# Side-chain swaps in a minibinder against a Catenibacterium flavodoxin domain-containing protein

The starting design is a 64-residue minibinder that lays a strand and a helix against a flavodoxin domain-containing protein from Catenibacterium.

Target sequence: MNIAIVYSHTSKYAHILASQMAKTARTQAIPFQDFDFHAHVDLLVLGFDCPCFGKPKEVEQFIMHLNRHYVKNIALFSTFMFSSKALDDISDLCMKQDLPLMREQYCCKLPIELHAHLSDNAINGGVIYVDDMINICRDYY

Starting design: MSESERRARRRRRRVLRRLADYVARNPDVELSLSDDPDDIPPGVVNGFRFRSDDGSPLVVWIVA

In silico complex, binder last:
């Protein structure tokens, strides 16, 4: 099974989560700009930090280049400080683009503080999430 | 109860079973179910989101 774990290059916290997820998936986390849109991928795990203001434009642009001919399943995760609305917006975009979005998604609430960090629980939950998505893609029964 | 409702309950049970492993590793956390992703309880650390067949969300919030 070919697994890709990608993150928005400006997303500090999604990068941390993606790096930990990549260890469990036995792959490397890569930023959006390094992703080959014509490589065949069974599971694309896609992460970003929800913006505090405005739209997740980098994520939207990345989604617009995806194609179900090459990517069989898309699993979304995000962090957020105030709202996870951007995760809903990206989910809606995936559906509009007829992309193979998985029903299961993961999110982390960041504390509203200057130098927030991801708790061990947030990281552990992300690892469990990716392991669960891998298992679903292997076993459709 | 409709067949659609039975499928939704089976998916929810499967998800909660996997979350049992998470809770076992983090015994002081609590789970809070919500139909509204914007209804975020105090003390939330993370959440597992599920879209049903009709696109409606279900969120399992982890409260530390």
């Amino acid at each position: 099974m070919n697994i890709a774990i990608v993150y928005s290059h400006t997303s500090k916290y999604a990068h941390i989560l993606a790096s930990q997820m990549a260890k469990t998936a036995r792959t490397q986390a890569i930023p959006f700009q390094d992703f080959d849109f014509h490589a065949h991928v069974d599971l694309l795990v896609l992460g970003f930090d929800c913006p505090c203001f405005g739209k997740p434009k980098e994520v939207e642009q990345f989604i617009m280049h995806l194609n179900r001919h090459y990517v069989k399943n898309i699993a979304l995760f995000s962090t957020f400080m105030f709202s996870s609305k951007a995760l809903d917006d990206i989910s809606d975009l995936c559906m509009k683009q007829d992309l193979p979005l998985m029903r299961e998604q993961y999110c982390c609430k960041l504390p509203i503080e200057l130098h927030a960090h991801l708790s061990d629980n947030a990281i552990n939950g992300g690892v469990i999430y990716v392991d669960d998505m891998i298992n679903i893609c292997r076993d459709y029964y | 109860m409709s067949e659609s409702e039975r499928r939704a309950r089976r998916r929810r049970r499967r998800v909660l079973r996997r979350l049992a492993d998470y809770v076992a590793r983090n015994p002081d956390v609590e789970l809070s179910l919500s139909d509204d992703p914007d209804d975020i309880p105090p003390g939330v650390v993370n959440g597992f989101r599920f879209r049903s067949d009709d696109g409606s969300p279900l969120v399992v919030w982890i409260v530390a």

The binder's second strand pairs with a target strand, its backbone hydrogen bonds running from target Arg103 to Lys109. From this strand, binder Arg49 forms a salt bridge with target Asp88, while binder Phe48 rests against target Tyr106, Gly125 and Tyr129. Alongside, the binder's first helix brings Arg18 to target Asp132 and Tyr22 to target Ile128. Binder Ile40 and Trp61 cover target Phe80.

All structures and outcomes here come from computational prediction, and none from an experiment. Each candidate is made from the best design so far and compared with it.

## S32V and P57I

With S32V in the binder's first strand and P57I in its third, predicted affinity rises sharply. Position 32 has no lasting target contact before or after, and Ile57 only grazes target Asp88. Elsewhere, binder Arg49 gains a hydrogen bond to target Gln105, and binder Arg51 meets target Ser91 and pairs with Asp92.

Valine and isoleucine both suit strands, whereas proline lacks the backbone NH used in sheet pairing. A better-formed sheet is therefore a plausible cause, though neither swap can be credited alone. Both are carried forward.

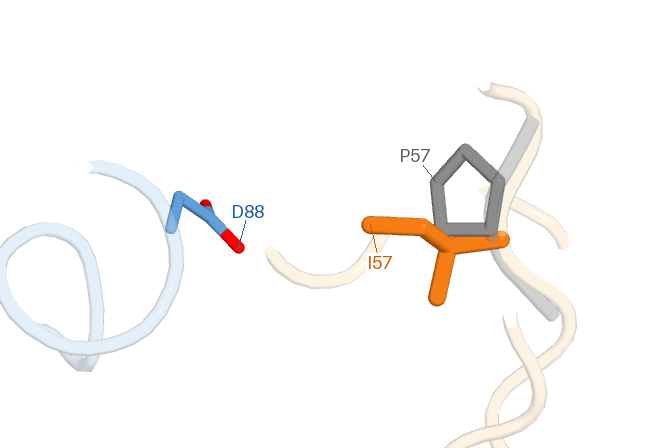
P57I beside target Asp88, with the old side chain in gray, the new one in orange and the target in blue. Here and below, any dashes link polar atoms that lie close in one sampled model; the description keeps to bonds found in a majority of the models.

## R25A

R25A, in the first helix, leaves predicted binding essentially unchanged. Although binder Arg25 touches target Ile128 in the starting design, it has no persistent contact in the best design so far, and neither does alanine. The long side chain seems dispensable, but the swap is not kept.

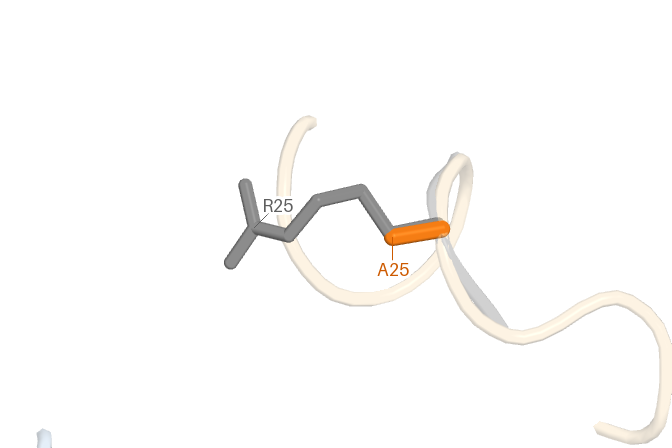
R25A, with no target residue near enough to draw.

## V32P

The V32P candidate is strongly disfavored by the calculation. Neither residue engages the target, so direct contacts offer no explanation. Proline probably disrupts the first strand and, through it, the sheet that presents the binding edge. Val32 stays.

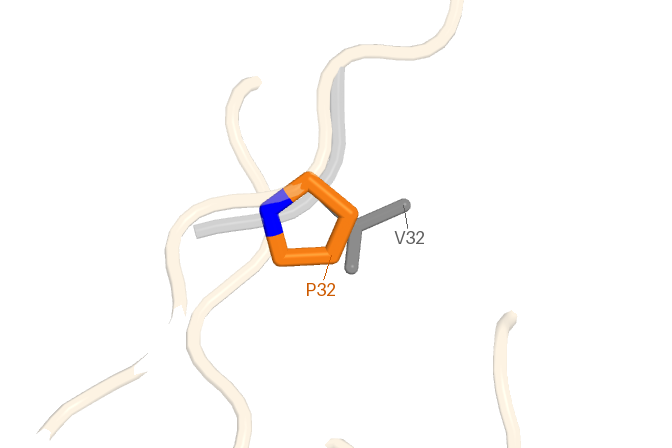
V32P, with no target residue within drawing range.

## R49K

Swapping R49K in the second strand makes no appreciable difference to predicted affinity. Lysine preserves the salt bridge with target Asp88, the contact with Leu87 and the backbone bond to Gln105. It gives up target Cys107 and the additional hydrogen bond to Gln105, but bonds to Ser84. Either long, positive side chain appears to serve, and arginine is retained.

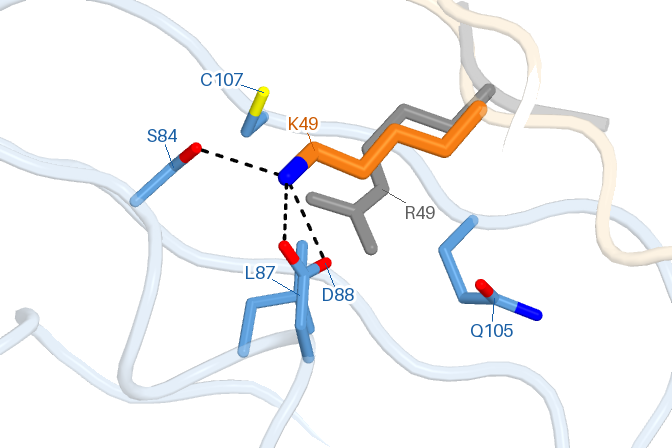
R49K among target Ser84, Leu87, Asp88, Gln105 and Cys107.

## P37N

With P37N in a binder loop, predicted affinity falls steeply. Proline only brushes target Ser84, whereas asparagine forms a hydrogen bond with it, so the contacts do not account for the loss. The proline ring may hold the loop in a useful shape, and it remains in place.

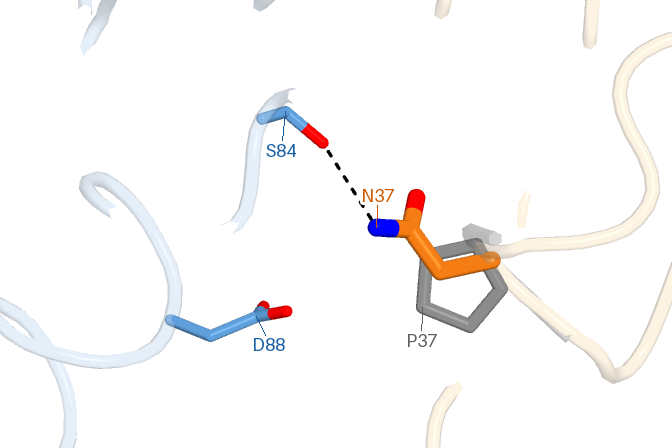
P37N near target Ser84 and Asp88.

## L19Y and R51K

The candidate combining L19Y in the first helix with R51K in the second strand is predicted to bind worse. Tyr19, like leucine, only skims target Ile128, and adds a glancing contact with Asp132. Lys51 keeps the salt bridge to target Asp92 and the backbone bond to Arg103, while trading Gln105 for Met95.

Along the helix, binder Arg11 loses target Glu104 and Ile136, and binder Arg18 takes up that glutamate. The helix may be seated less well, but either swap could be responsible. Both are dropped.

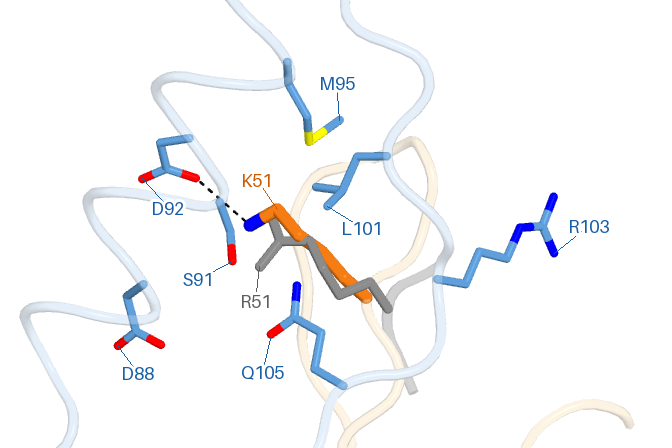
R51K with target Asp88, Ser91, Asp92, Met95, Arg103 and Gln105.

## F50L

F50L, in the second strand, reduces predicted binding. Leucine still lies against target Glu104 and also reaches Arg103. However, binder Ala8, Arg11 and Val15 lose their respective contacts with target Arg103, Ile136 and Asp132. This suggests that the larger ring helps position the binder's helix, and Phe50 stays.

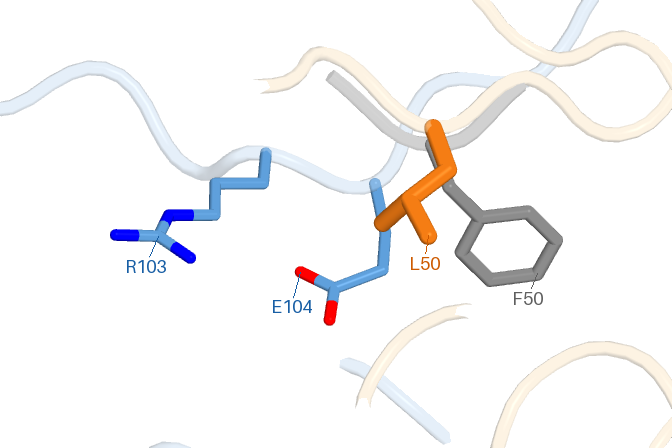
F50L against target Arg103 and Glu104.

## G47D

Predicted binding holds level with G47D, also in the second strand. Aspartate maintains glycine's backbone hydrogen bond to target Cys107, so there appears to be room for a side chain. Target Asp88 switches its salt bridge from binder Arg49 to binder Arg51, perhaps an even exchange. The swap is not adopted.

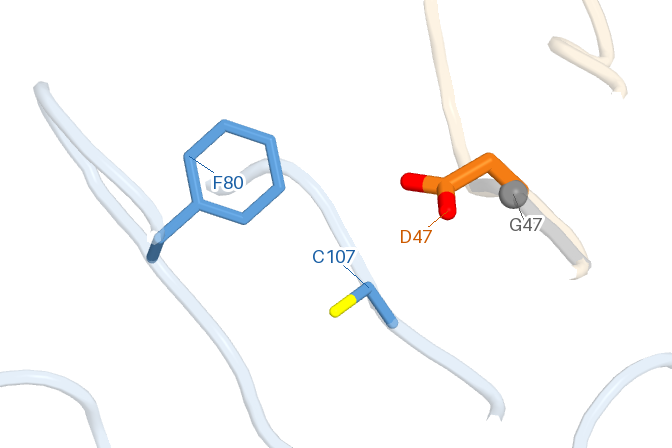
G47D beside target Phe80 and Cys107.

## F50Y

The calculation neither favors nor disfavors F50Y. Tyrosine touches target Arg103 and Glu104, just as leucine does, but here the binder's helix keeps its contacts with target Ile136 and Asp132. Taken together, the variants point to a preference for an aromatic ring, with the hydroxyl adding little. Phenylalanine is retained.

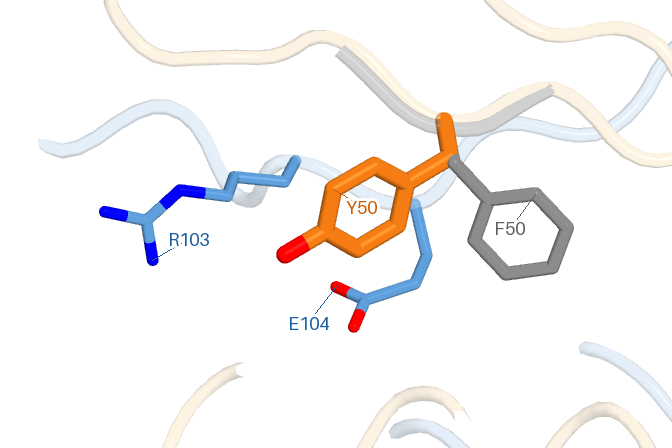
F50Y against target Arg103 and Glu104.

## V45N and W61F

Pairing V45N in the second strand with W61F in the third greatly reduces predicted binding. Asn45 keeps the backbone bond to target Lys109, but replaces valine's snug fit against Asn121 and Ala122 with a hydrogen bond to Ser119. Phe61 no longer covers target Phe80 and Cys107 as tryptophan does. Lost packing at either site could explain the drop, and neither swap goes forward.

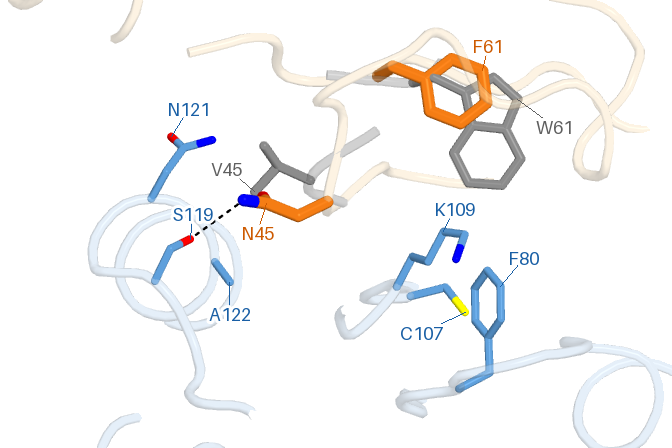
V45N and W61F with target Phe80, Cys107, Lys109, Ser119, Asn121 and Ala122.

## L16I

L16I, in the first helix, improves predicted binding. Neither isomer makes a lasting contact with the target. Elsewhere, binder Phe48 gains target Ile128, while binder Arg51 leaves target Ser91. Repacking within the binder may be responsible, though the contacts do not settle it. This candidate becomes the best design so far.

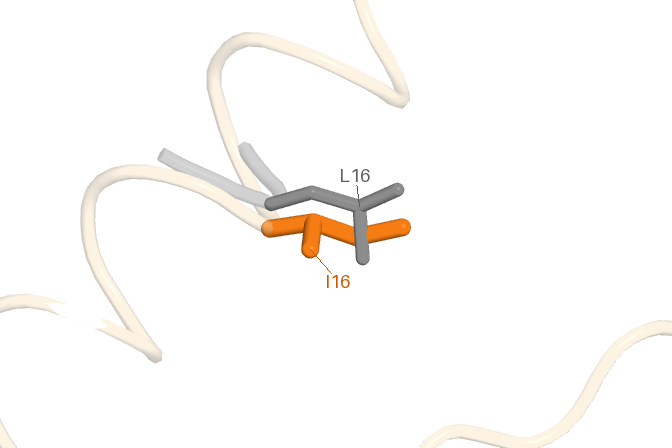
L16I, with no target residue close enough to show.

## S4V and G47N

With S4V early in the first helix and G47N in the second strand, the candidate is predicted to bind far worse. Valine cannot make serine's side-chain hydrogen bonds and only grazes target Arg103, to which Ser4 was bonded. Asn47 preserves the backbone bond to target Cys107, though binder Phe48 loses target Ile128.

The tolerance for aspartate at position 47 casts suspicion on S4V, but asparagine is a different residue and is not tested alone. Both swaps are set aside.

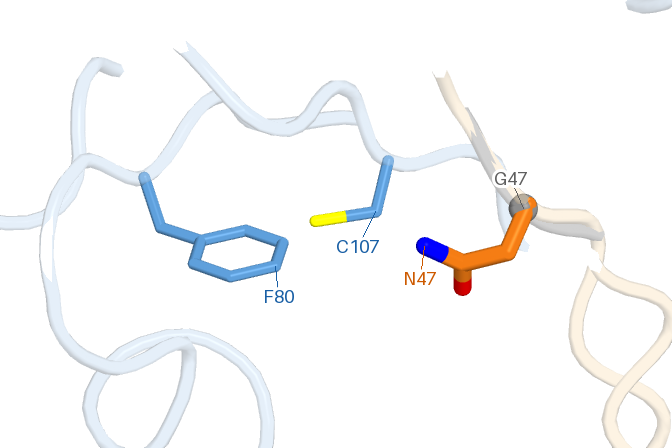
G47N beside target Phe80 and Cys107.

## R49Q

Predicted affinity falls with R49Q. Glutamine hydrogen bonds to target Asp88 and Gln105, but loses the salt bridge and no longer lies along Leu87 and Cys107. Since lysine is tolerated, the position probably needs positive charge, a long aliphatic stem, or both. Arg49 stays.

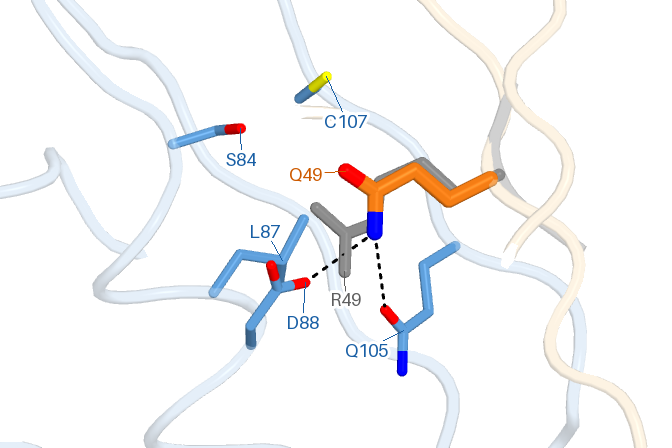
R49Q among target Ser84, Leu87, Asp88, Gln105 and Cys107.

## E5F

E5F, near the start of the first helix, is disfavored by the calculation. Glutamate forms a salt bridge with target Arg103, whereas phenylalanine finds no stable partner. Binder Ser4 also loses its hydrogen bond to that arginine. This patch seems to prefer acidic and polar neighbors, and Glu5 is kept.

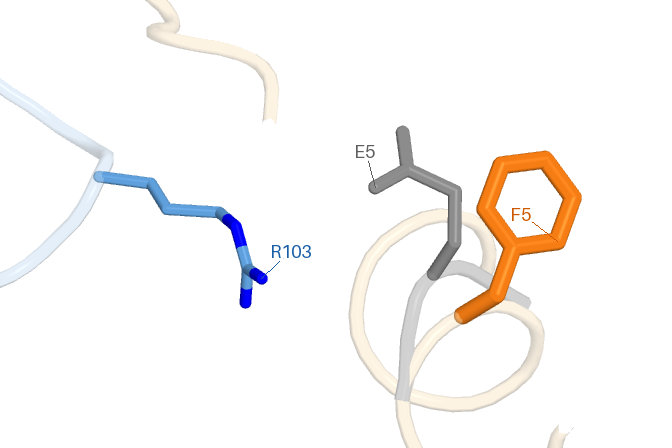
E5F near target Arg103.

## F48T

With F48T in the second strand, predicted affinity rises. Phenylalanine sits against target Tyr106, Gly125, Ile128 and Tyr129, while threonine makes only light contact with Gln105 and Tyr106. Meanwhile, binder loop residues Asp28 and Val29 reach target Asn121, and binder Arg51 moves its salt bridge from target Asp92 to Asp88.

Local contacts alone would suggest a loss. A smaller residue well suited to strands may instead let the rest of the binder settle more comfortably. The swap is carried forward.

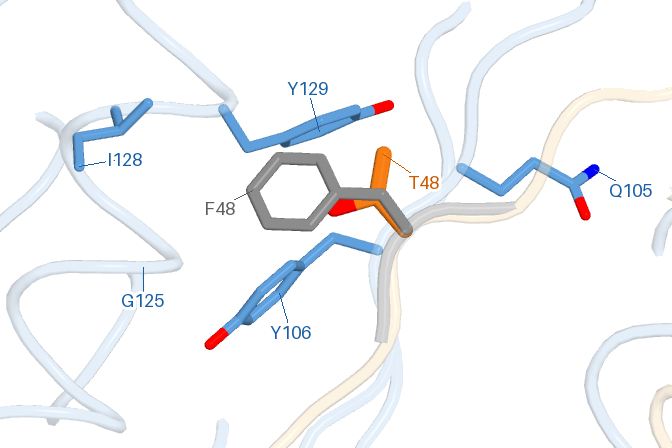
F48T with target Gln105, Tyr106, Gly125, Ile128 and Tyr129.

## R51T and W61F

Together, R51T and W61F leave predicted binding about the same. Thr51 retains the backbone bond to target Arg103 but sheds arginine's other contacts, including the bridge to Asp88. Phe61 again loses target Phe80 and Cys107.

Both large side chains may be dispensable, unless the swaps offset each other. That hints at V45N as the costly partner in the earlier pairing with W61F, although the surrounding design has since changed. Neither swap is kept.

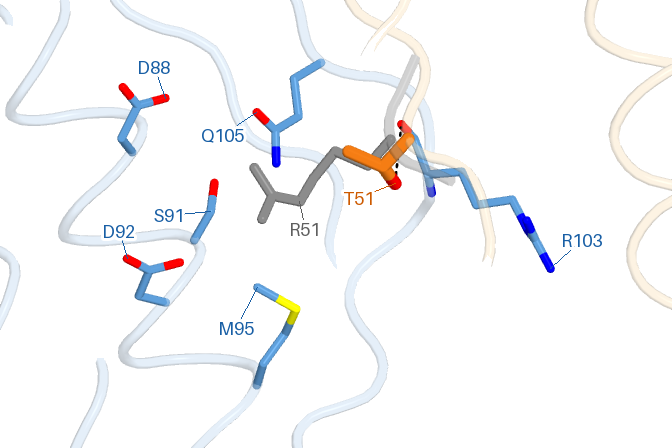
R51T with target Asp88, Ser91, Asp92, Met95, Arg103 and Gln105.

## The design with L16I, S32V, F48T and P57I

The best design overall carries these four swaps and is predicted to bind far better than the start, with a confidently modelled interface. None of the new side chains makes more than light contact with the target, so they probably act through the binder's shape and seating.

Final design: MSESERRARRRRRRVIRRLADYVARNPDVELVLSDDPDDIPPGVVNGTRFRSDDGSILVVWIVA

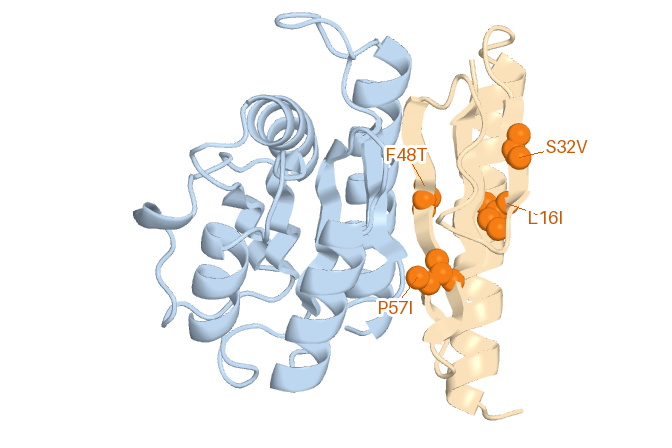
The final complex, with the target in pale blue, the binder in pale orange and the side chains changed by L16I, S32V, F48T and P57I as orange spheres.

## What this target wants from a binder

The predictions favor a strand whose backbone, at binder positions 45, 47, 49 and 51, pairs with target Lys109, Cys107, Gln105 and Arg103. Along it, they prefer a long, positive side chain at 49 facing target Asp88, an aromatic ring at 50, threonine over phenylalanine at 48, and probably valine at 45.

Beside the strand, the modelled helix offers Arg11, Arg14 and Arg18 to target Glu104, Asp139 and the Asp131–Asp132 pair, with binder Tyr22 against target Asn121, Asn124 and Ile128. These positions are not varied, so their importance is inferred from structure. Near target Arg103, the predictions favor an acid at binder position 5 and possibly a small polar residue at 4.

Behind the interface, they favor isoleucine at binder position 16, the Val32 and Ile57 combination in the sheet, and proline in the loop at 37. They disfavor proline in the strand at 32, leucine at 50, glutamine at 49 and phenylalanine at 5.